# Nanobody design on the surface of an endonuclease

The surface covered here belongs to an endonuclease and consists mainly of helices, with loop residues from the start of the chain alongside. It mixes hydrophobic side chains with charged ones, many of them acidic. The binder was a 114-residue nanobody, numbered sequentially along its chain, as was the target. However plausible they seem, all the structures and binding effects described were computed, not measured.

Target sequence: MRELPKDFAEEIYIQDYIIKPKYDKVFDLSPAVAHKLIDAGVNTGTGRSSRWFQESLNGLNRGGKDYANIVVDGSVGSGTLNAYAKLQQVRGKVLACQMVIKIVDAKQANHYLSLTNLKEFTPGWISHRIGNVPISKCEDEK

Starting nanobody: DVQLQESGGGLVQAGGSLRLSCAASGSLFNLYTVGWWRQAPGKEREFVARILVARPPKLADSVKGRFTISIDSAENTLALQMNRLKPEDTAVYYCFAKRKETYWGQGTQVTVSS

The two are predicted to dock like this:
């Protein structure tokens, strides 16, 4: 068995920003959405990233007609994953992915605009963190 | 069950370039620490480069500025672009992917002649 360098920081990163928030389970449904949630989670916290994901699912169910609202608790579980899978069934994988990424980008941008004591950093955050997972990546998921 | 297969090794003169590729079964490269190690004859294996989603790539000091690591998510492949190769870059290069467990490729030989 070959030795790897002991990069404890990388193991913690995977555990805290991918495995614990269940973004590996989101990845099974949409690699691009998972990438967006991981990136937003690293930048704004995984609780916030997960709440934005859950909010997007409630916003896209046509008032409960396509699937019931889920609890927005910042914890991705079977309810959240099932809701996204149903969105995929109703809208197709590509459109579901694109709509969720657009909404998460919008909520992230709004979050940055709300930080009144850090306004000097907003241009950098908007330019580097919004749209950084392009919706065209969803087309790989046909 | 993860399988990794390297390609792109070979013989090249000093100053030349090679591009290594690593193909994987499944959707490995977007959720793993992935990268390259190398082992020269009679020497210990050494880290070359790794990449991880939403993080800047990390490269060994000995290859910074000469090597570039990248992932093609659509093709599920990992690449190592090696420029300005030196004889001391001669080694078997191994692709790896790590999450909880570490998976290794079989290795591809890179030989840089002076």
């Amino acid at each position: 068995m070959r030795e790897l360098p002991k990069d404890f920081a990388e193991e913690i990163y995977i555990q805290d920003y991918i495995i614990k928030p269940k973004y590996d389970k989101v990845f099974d449904l949409s690699p691009a959405v998972a990438h967006k949630l991981i990136d937003a989670g690293v930048n704004t916290g995984t609780g916030r990233s997960s709440r934005w994901f859950q909010e997007s699912l409630n916003g896209l169910n046509r008032g409960g007609k396509d699937y019931a609202n889920i609890v927005v608790d910042g914890s991705v579980g079977s309810g959240t994953l099932n809701a996204y899978a149903k969105l995929q069934q109703v809208r197709g994988k590509v459109l579901a992915c694109q709509m969720v990424i657009k909404i998460v980008d919008a909520k992230q941008a709004n979050h940055y605009l709300s930080l009144t004591n850090l306004k000097e950093f907003t241009p950098g955050w908007i330019s580097h963190r919004i749209g950084n997972v392009p919706i065209s990546k969803c087309e790989d998921e046909k | 069950d993860v399988q990794l297969q390297e390609s792109g090794g070979g013989l090249v003169q000093a100053g030349g370039s090679l591009r290594l590729s690593c193909a994987a079964s499944g959707s490995l490269f977007n959720l793993y620490t992935v990268g390259w190690w190398r082992q020269a004859p009679g020497k210990e294996r050494e880290f070359v480069a790794r990449i991880l989603v939403a993080r800047p790539p990390k490269l060994a000091d000995s290859v910074k500025g000469r090597f570039t690591i990248s992932i093609d998510s659509a093709e599920n492949t990992l690449a190592l672009q090696m420029n300005r190769l030196k004889p001391e870059d001669t080694a078997v290069y191994y692709c790896f992917a790590k999450r909880k467990e570490t998976y290794w490729g079989q290795g591809t030989q890179v030989t840089v002649s002076s």

Each step made one change to the reference, the best design up to that point, and was judged against it.

## The binder's CDR1 and CDR3 loops

The first step was Leu31Asp, in the binder's CDR1. The starting design could not be placed reliably on the target, so Leu31 had no known partners. Predicted binding was reduced, and the change was dropped. The variant's placement was uncertain too, leaving no contacts to explain the result.

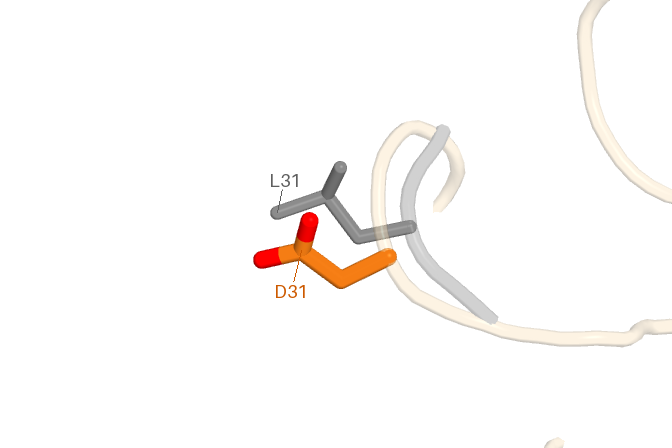
Leu31Asp, with the old binder laid onto the new pose, the old side chain gray and the new one orange; target residues, blue in the close-ups, are too distant to appear here. Here and below, any dashes link polar atoms that lie close in one sampled model; the description keeps to bonds found in a majority of the models.

Next came Tyr32Trp, at the neighboring CDR1 position, whose contacts were equally undefined. Predicted binding improved greatly, and this design became the reference. The binder now had a definite pose, with Trp32 against the target's Ile14, Ile18, Ile19, Asp24 and Phe27. The broad indole ring probably helped by covering this largely hydrophobic patch.

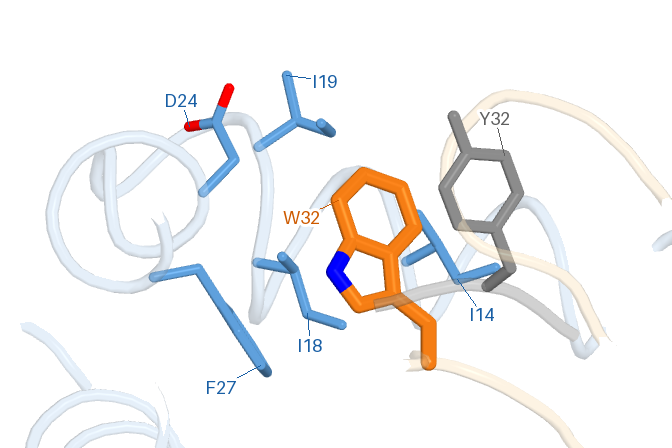
Tyr32Trp with the target's Ile14, Ile18, Ile19, Asp24 and Phe27.

In CDR3, Lys100Tyr replaced a lysine that had no consistent contact with the target. By the model, the variant was more likely to bind, and it took over as the reference. Tyr100 lay against the target's Asp24 and hydrogen-bonded to it. The binder's Lys98 also gained a salt bridge to Glu11, while its Arg99 left Phe27 and hydrogen-bonded to the Asp24 backbone. A ring with a polar edge seemed to suit Asp24 better than a flexible lysine, though the neighboring shifts may have contributed.

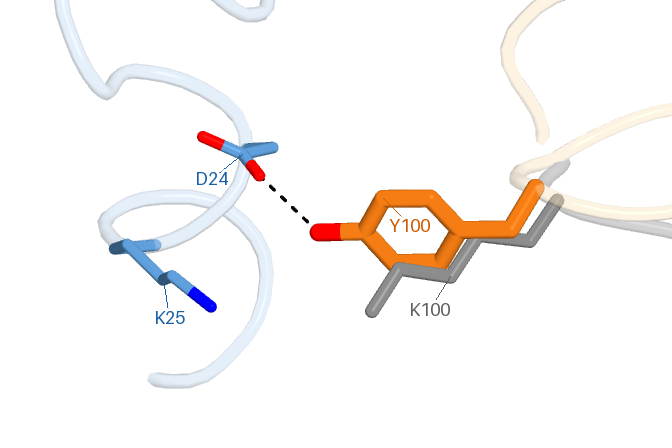
Lys100Tyr with the target's Asp24 and Lys25.

## The target's helix from Glu10 to Ile14

Arg55Met removed the charge from a CDR2 residue that rested on the target's Tyr13. Predicted binding was essentially unchanged, so Arg55 stayed. Methionine touched the same tyrosine, suggesting that this contact depended on a long side chain more than on its charge.

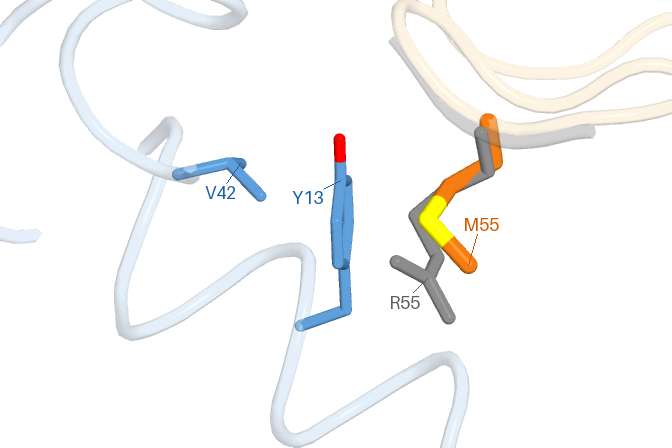
Arg55Met with the target's Tyr13 and Val42.

Val53Gln altered a CDR2 residue that sat among the target's Ile18, His35 and Ile38 and made a backbone hydrogen bond to Tyr13. The variant was far less likely to bind, by the model, and was set aside. It no longer had a dependable pose. A longer, polar side chain presumably fitted badly in the mostly nonpolar space that valine had filled.

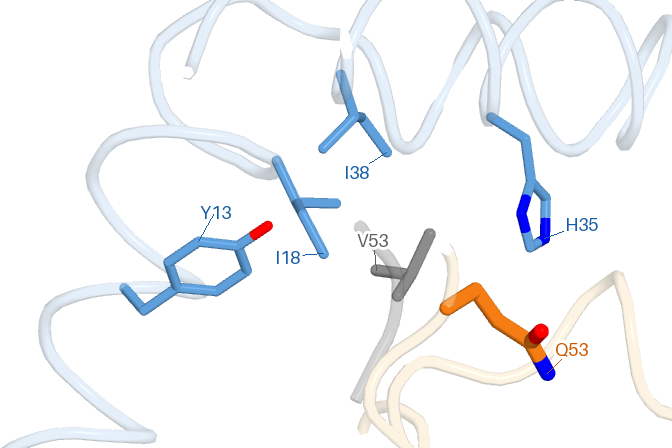
Val53Gln, laid onto the earlier design's pose, with the target's Tyr13, Ile18, His35 and Ile38.

Leu52Val shortened the adjacent CDR2 residue, which touched the target's Glu10 and Tyr13. This made no real difference to predicted binding, and leucine was retained. Val52 reached both partners, and the binder's framework Tyr94 picked up a contact with Arg2. A smaller aliphatic group was apparently enough here.

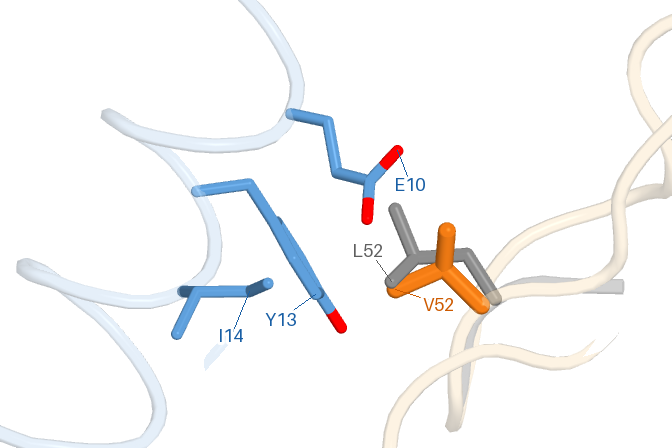
Leu52Val with the target's Glu10, Tyr13 and Ile14.

The following step, Lys98Ile, replaced the CDR3 lysine that formed a salt bridge with the target's Glu11. Predicted binding fell sharply, and Lys98 was kept. The variant could not be positioned with confidence. Losing a positive charge beside an acidic stretch was one possible cause, and the shorter, branched shape of isoleucine was another.

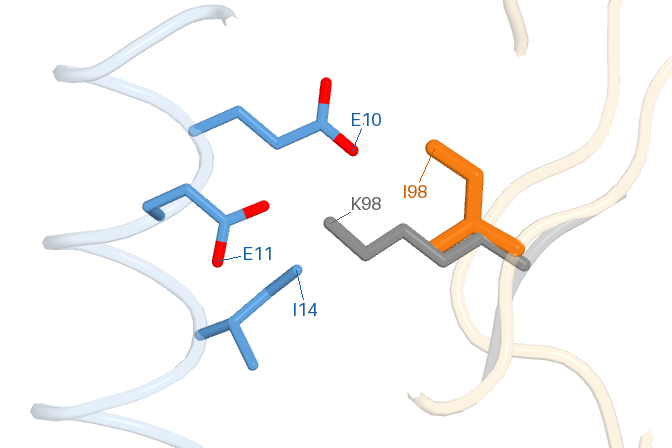
Lys98Ile, laid onto the earlier design's pose, with the target's Glu10, Glu11 and Ile14.

Leu52Phe put an aromatic ring in place of the CDR2 leucine lying against the target's Glu10 and Tyr13. The model rated this design less likely to bind, and it went no further. Phe52 held on to Tyr13 but not Glu10. The binder's Val53 also lost Ile18, and its Arg99 lost the hydrogen bond to the Asp24 backbone. Since valine had been tolerated, the ring's bulk was the likely problem.

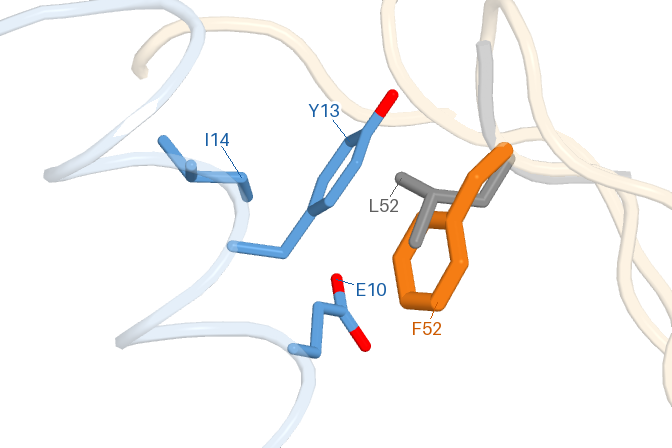
Leu52Phe with the target's Glu10, Tyr13 and Ile14.

Thr33Met changed a CDR1 residue that both touched and hydrogen-bonded to the target's Glu10. Predicted binding improved, giving a new reference that carried Trp32, Met33 and Tyr100. Methionine gave up the hydrogen bond but stayed against Glu10 and extended to Phe8. Elsewhere, the binder's Lys58 formed a salt bridge with Glu10, and its Arg99 lost the bond to the Asp24 backbone. The added nonpolar contact with Phe8 probably outweighed the polar losses.

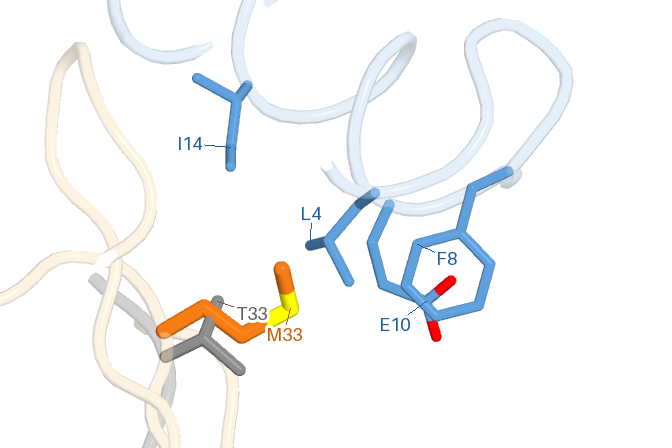
Thr33Met with the target's Leu4, Phe8, Glu10 and Ile14.

## The target's surface around Ile18 and Asp24

Tyr100His exchanged the CDR3 ring that leaned on the target's Asp24 and hydrogen-bonded to it. Predicted binding remained about level, and the reference kept tyrosine. Histidine reproduced both interactions, so either ring seemed able to supply the surface and the donor group that this aspartate favored.

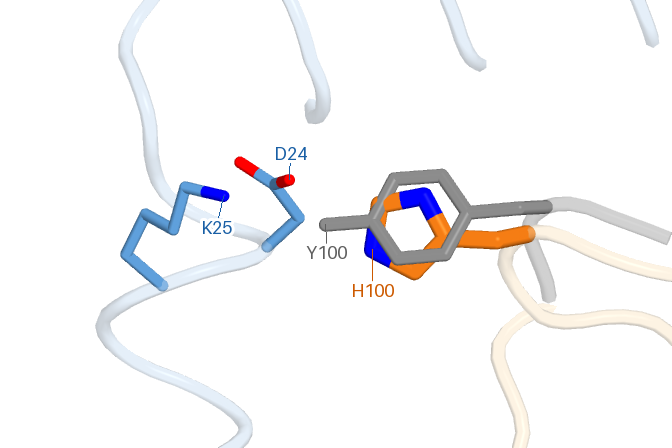
Tyr100His with the target's Asp24 and Lys25.

Trp32Tyr restored the original CDR1 residue where tryptophan had covered the target's Ile14, Ile18, Ile19, Asp24 and Phe27. By the model, the variant was about as likely to bind, and Trp32 remained. Tyrosine kept all those partners except Asp24, while the binder's Tyr100 gained Ile19 and its Val53 lost Ile18. Tryptophan's large early advantage had therefore depended on context. With Met33 and Tyr100 present, the pose may have had enough support for tyrosine to serve, although neither change was isolated as the cause.

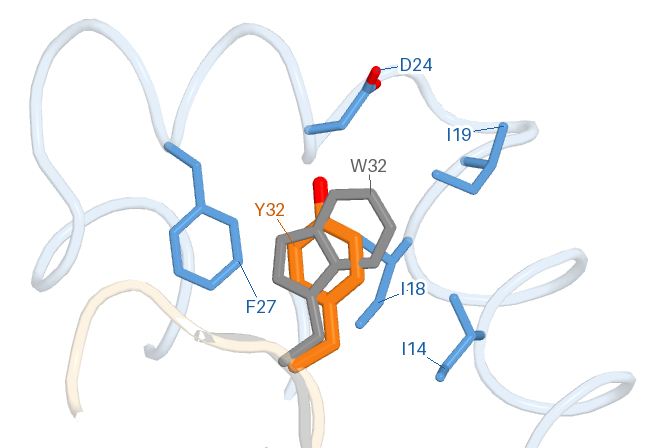
Trp32Tyr with the target's Ile14, Ile18, Ile19, Asp24 and Phe27.

Trp32His tried a smaller, more polar ring in place of the tryptophan on that same patch. Predicted binding was greatly reduced, and the change was discarded. His32 touched only the target's Ile18 and Phe27. The binder's Val53 lost Ile18 and its Lys98 lost Glu11, despite new links from Lys58 to Asp7 and from Arg99 to the Asp24 backbone. Histidine was probably too small and polar to cover the isoleucines as tryptophan and tyrosine had.

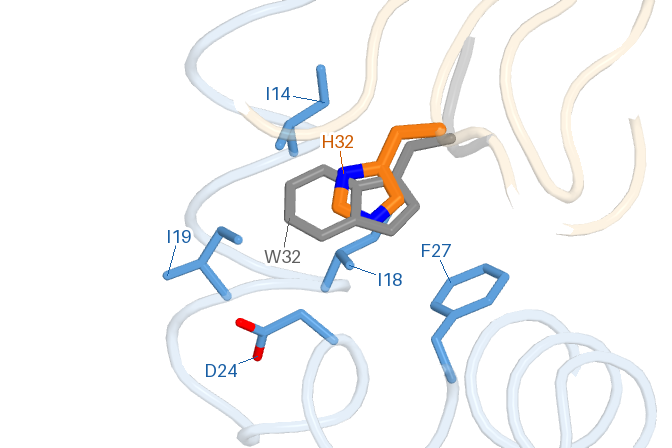
Trp32His with the target's Ile14, Ile18, Ile19, Asp24 and Phe27.

## CDR2 and the flanks of the site

Ala54Val enlarged a CDR2 residue in contact with the target's Ile38 and Asp39. Predicted binding was much the same, so alanine stayed. Valine met the same partners, and the salt bridge from the binder's Lys58 to Glu10 disappeared. The position seemed to have spare room that brought no benefit when filled.

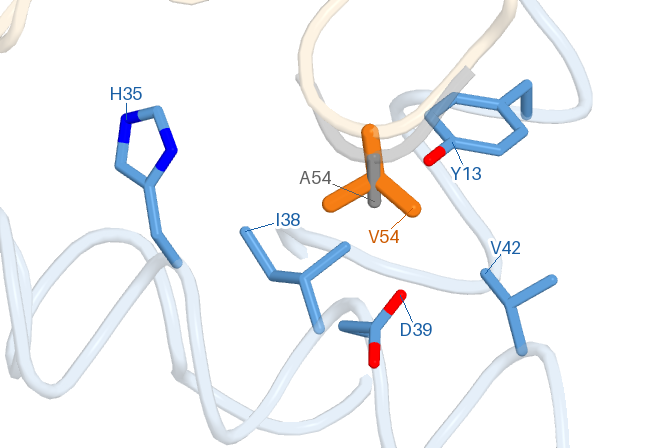
Ala54Val with the target's Tyr13, His35, Ile38, Asp39 and Val42.

Phe96Val removed a CDR3 ring that rested on the target's Leu4. The model found the design neither clearly more nor less likely to bind, and Phe96 was retained. Valine had no lasting contact with the target. The binder's Trp37 also lost Pro5, Val53 lost Ile18, and Lys58 lost Glu10. The contacts did not explain why so much could go at so little cost.

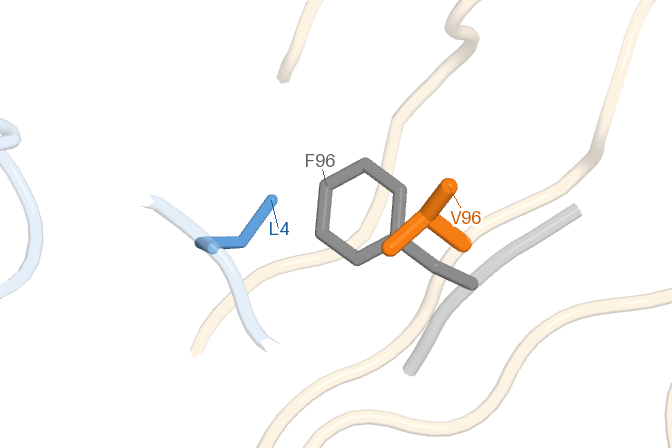
Phe96Val with the target's Leu4.

Asn30Asp placed a negative charge on a CDR1 residue that touched the target's Pro31. A large reduction in predicted binding followed, and the reference kept asparagine. No reliable pose remained. Because the two side chains are nearly the same size, the likely cause was the charge, near a surface bearing Asp24 and Asp28, or the loss of the amide's hydrogen-bond donor.

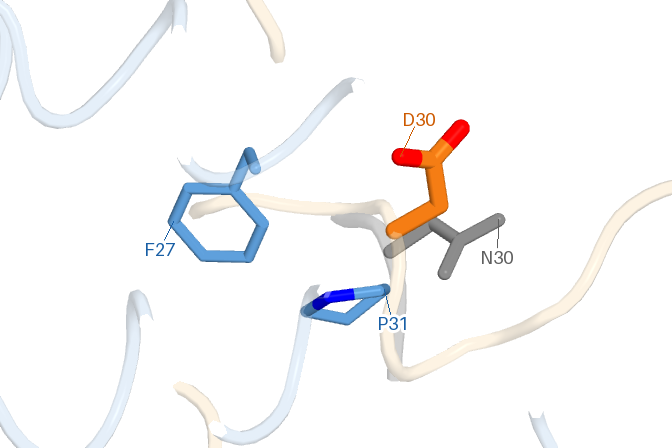
Asn30Asp, laid onto the earlier design's pose, with the target's Phe27 and Pro31.

Leu52Phe was then tried in the design containing Met33, where the CDR2 leucine touched the target's Glu10, Tyr13 and Ile14. This variant was much less likely to bind, by the model, and Leu52 stayed. The ring kept those partners, but the binder's Val53 lost Ile18, and the salt bridges from Lys58 to Glu10 and Lys98 to Glu11 both broke. As before, the extra bulk may have pushed the surrounding interface out of its fit.

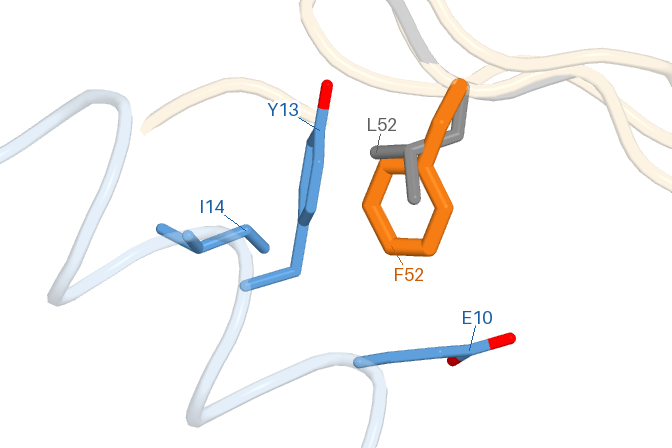
Leu52Phe with the target's Glu10, Tyr13 and Ile14.

Ala54Glu introduced an acid where the CDR2 alanine met the target's Ile38 and Asp39. Predicted binding was effectively unchanged, and the change was not adopted. Glu54 kept those contacts, lay against His35, and hydrogen-bonded to His35 and Asn132. These gains may have been offset by its closeness to the like-charged Asp39. The binder's Lys98 also lost its bridge to Glu11, suggesting that this bridge alone did not account for the effect of Lys98Ile.

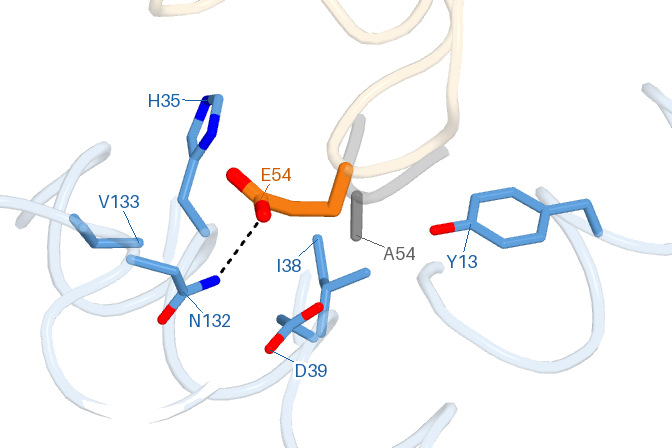
Ala54Glu with the target's Tyr13, His35, Ile38, Asp39, Asn132 and Val133.

## The whole interface

The best design combined Tyr32Trp, Lys100Tyr and Thr33Met. Its predicted binding was greatly improved over the start, and its interface was modelled with confidence.

Final nanobody: DVQLQESGGGLVQAGGSLRLSCAASGSLFNLWMVGWWRQAPGKEREFVARILVARPPKLADSVKGRFTISIDSAENTLALQMNRLKPEDTAVYYCFAKRYETYWGQGTQVTVSS

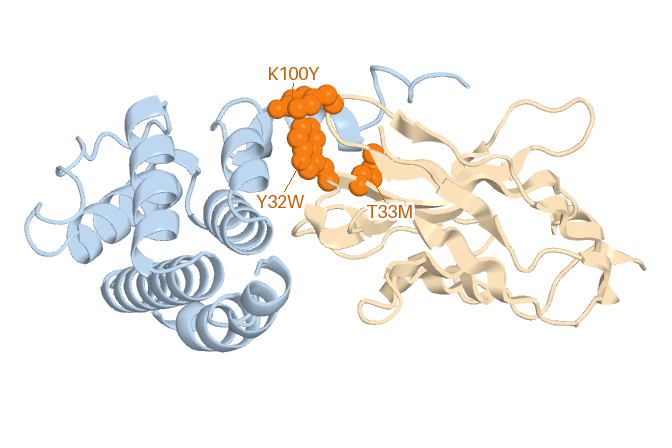
The final complex, with the target pale blue, the binder pale orange and the side chains that differ from the start as orange spheres.

## What the target wants from a binder

The predictions favored a large aromatic at binder position 32, covering the target's Ile14, Ile18, Ile19 and Phe27. Tryptophan established the pose, and tyrosine matched it in the later design. They also favored methionine at 33, reaching the target's Phe8, and a hydrogen-bonding ring, tyrosine or histidine, at 100 against Asp24. In CDR2, modest aliphatic side chains did best: leucine or valine at 52 and valine at 53. Lysine at 98, facing the target's Glu11, and asparagine at 30, beside Pro31, were worth preserving.

The binder's positions 54, 55 and 96 tolerated the changes tried. Other contacts were modelled but never tested directly: the binder's Phe29 near the target's Pro31 and His35, salt bridges from Arg50 and Lys58 to Glu10 and from Arg99 to Asp28, and framework residues along the target's N-terminal loop.

The predictions argued against histidine at binder position 32, phenylalanine at 52, glutamine at 53, isoleucine at 98, and aspartate at 30 or, in the poorly placed starting design, at 31.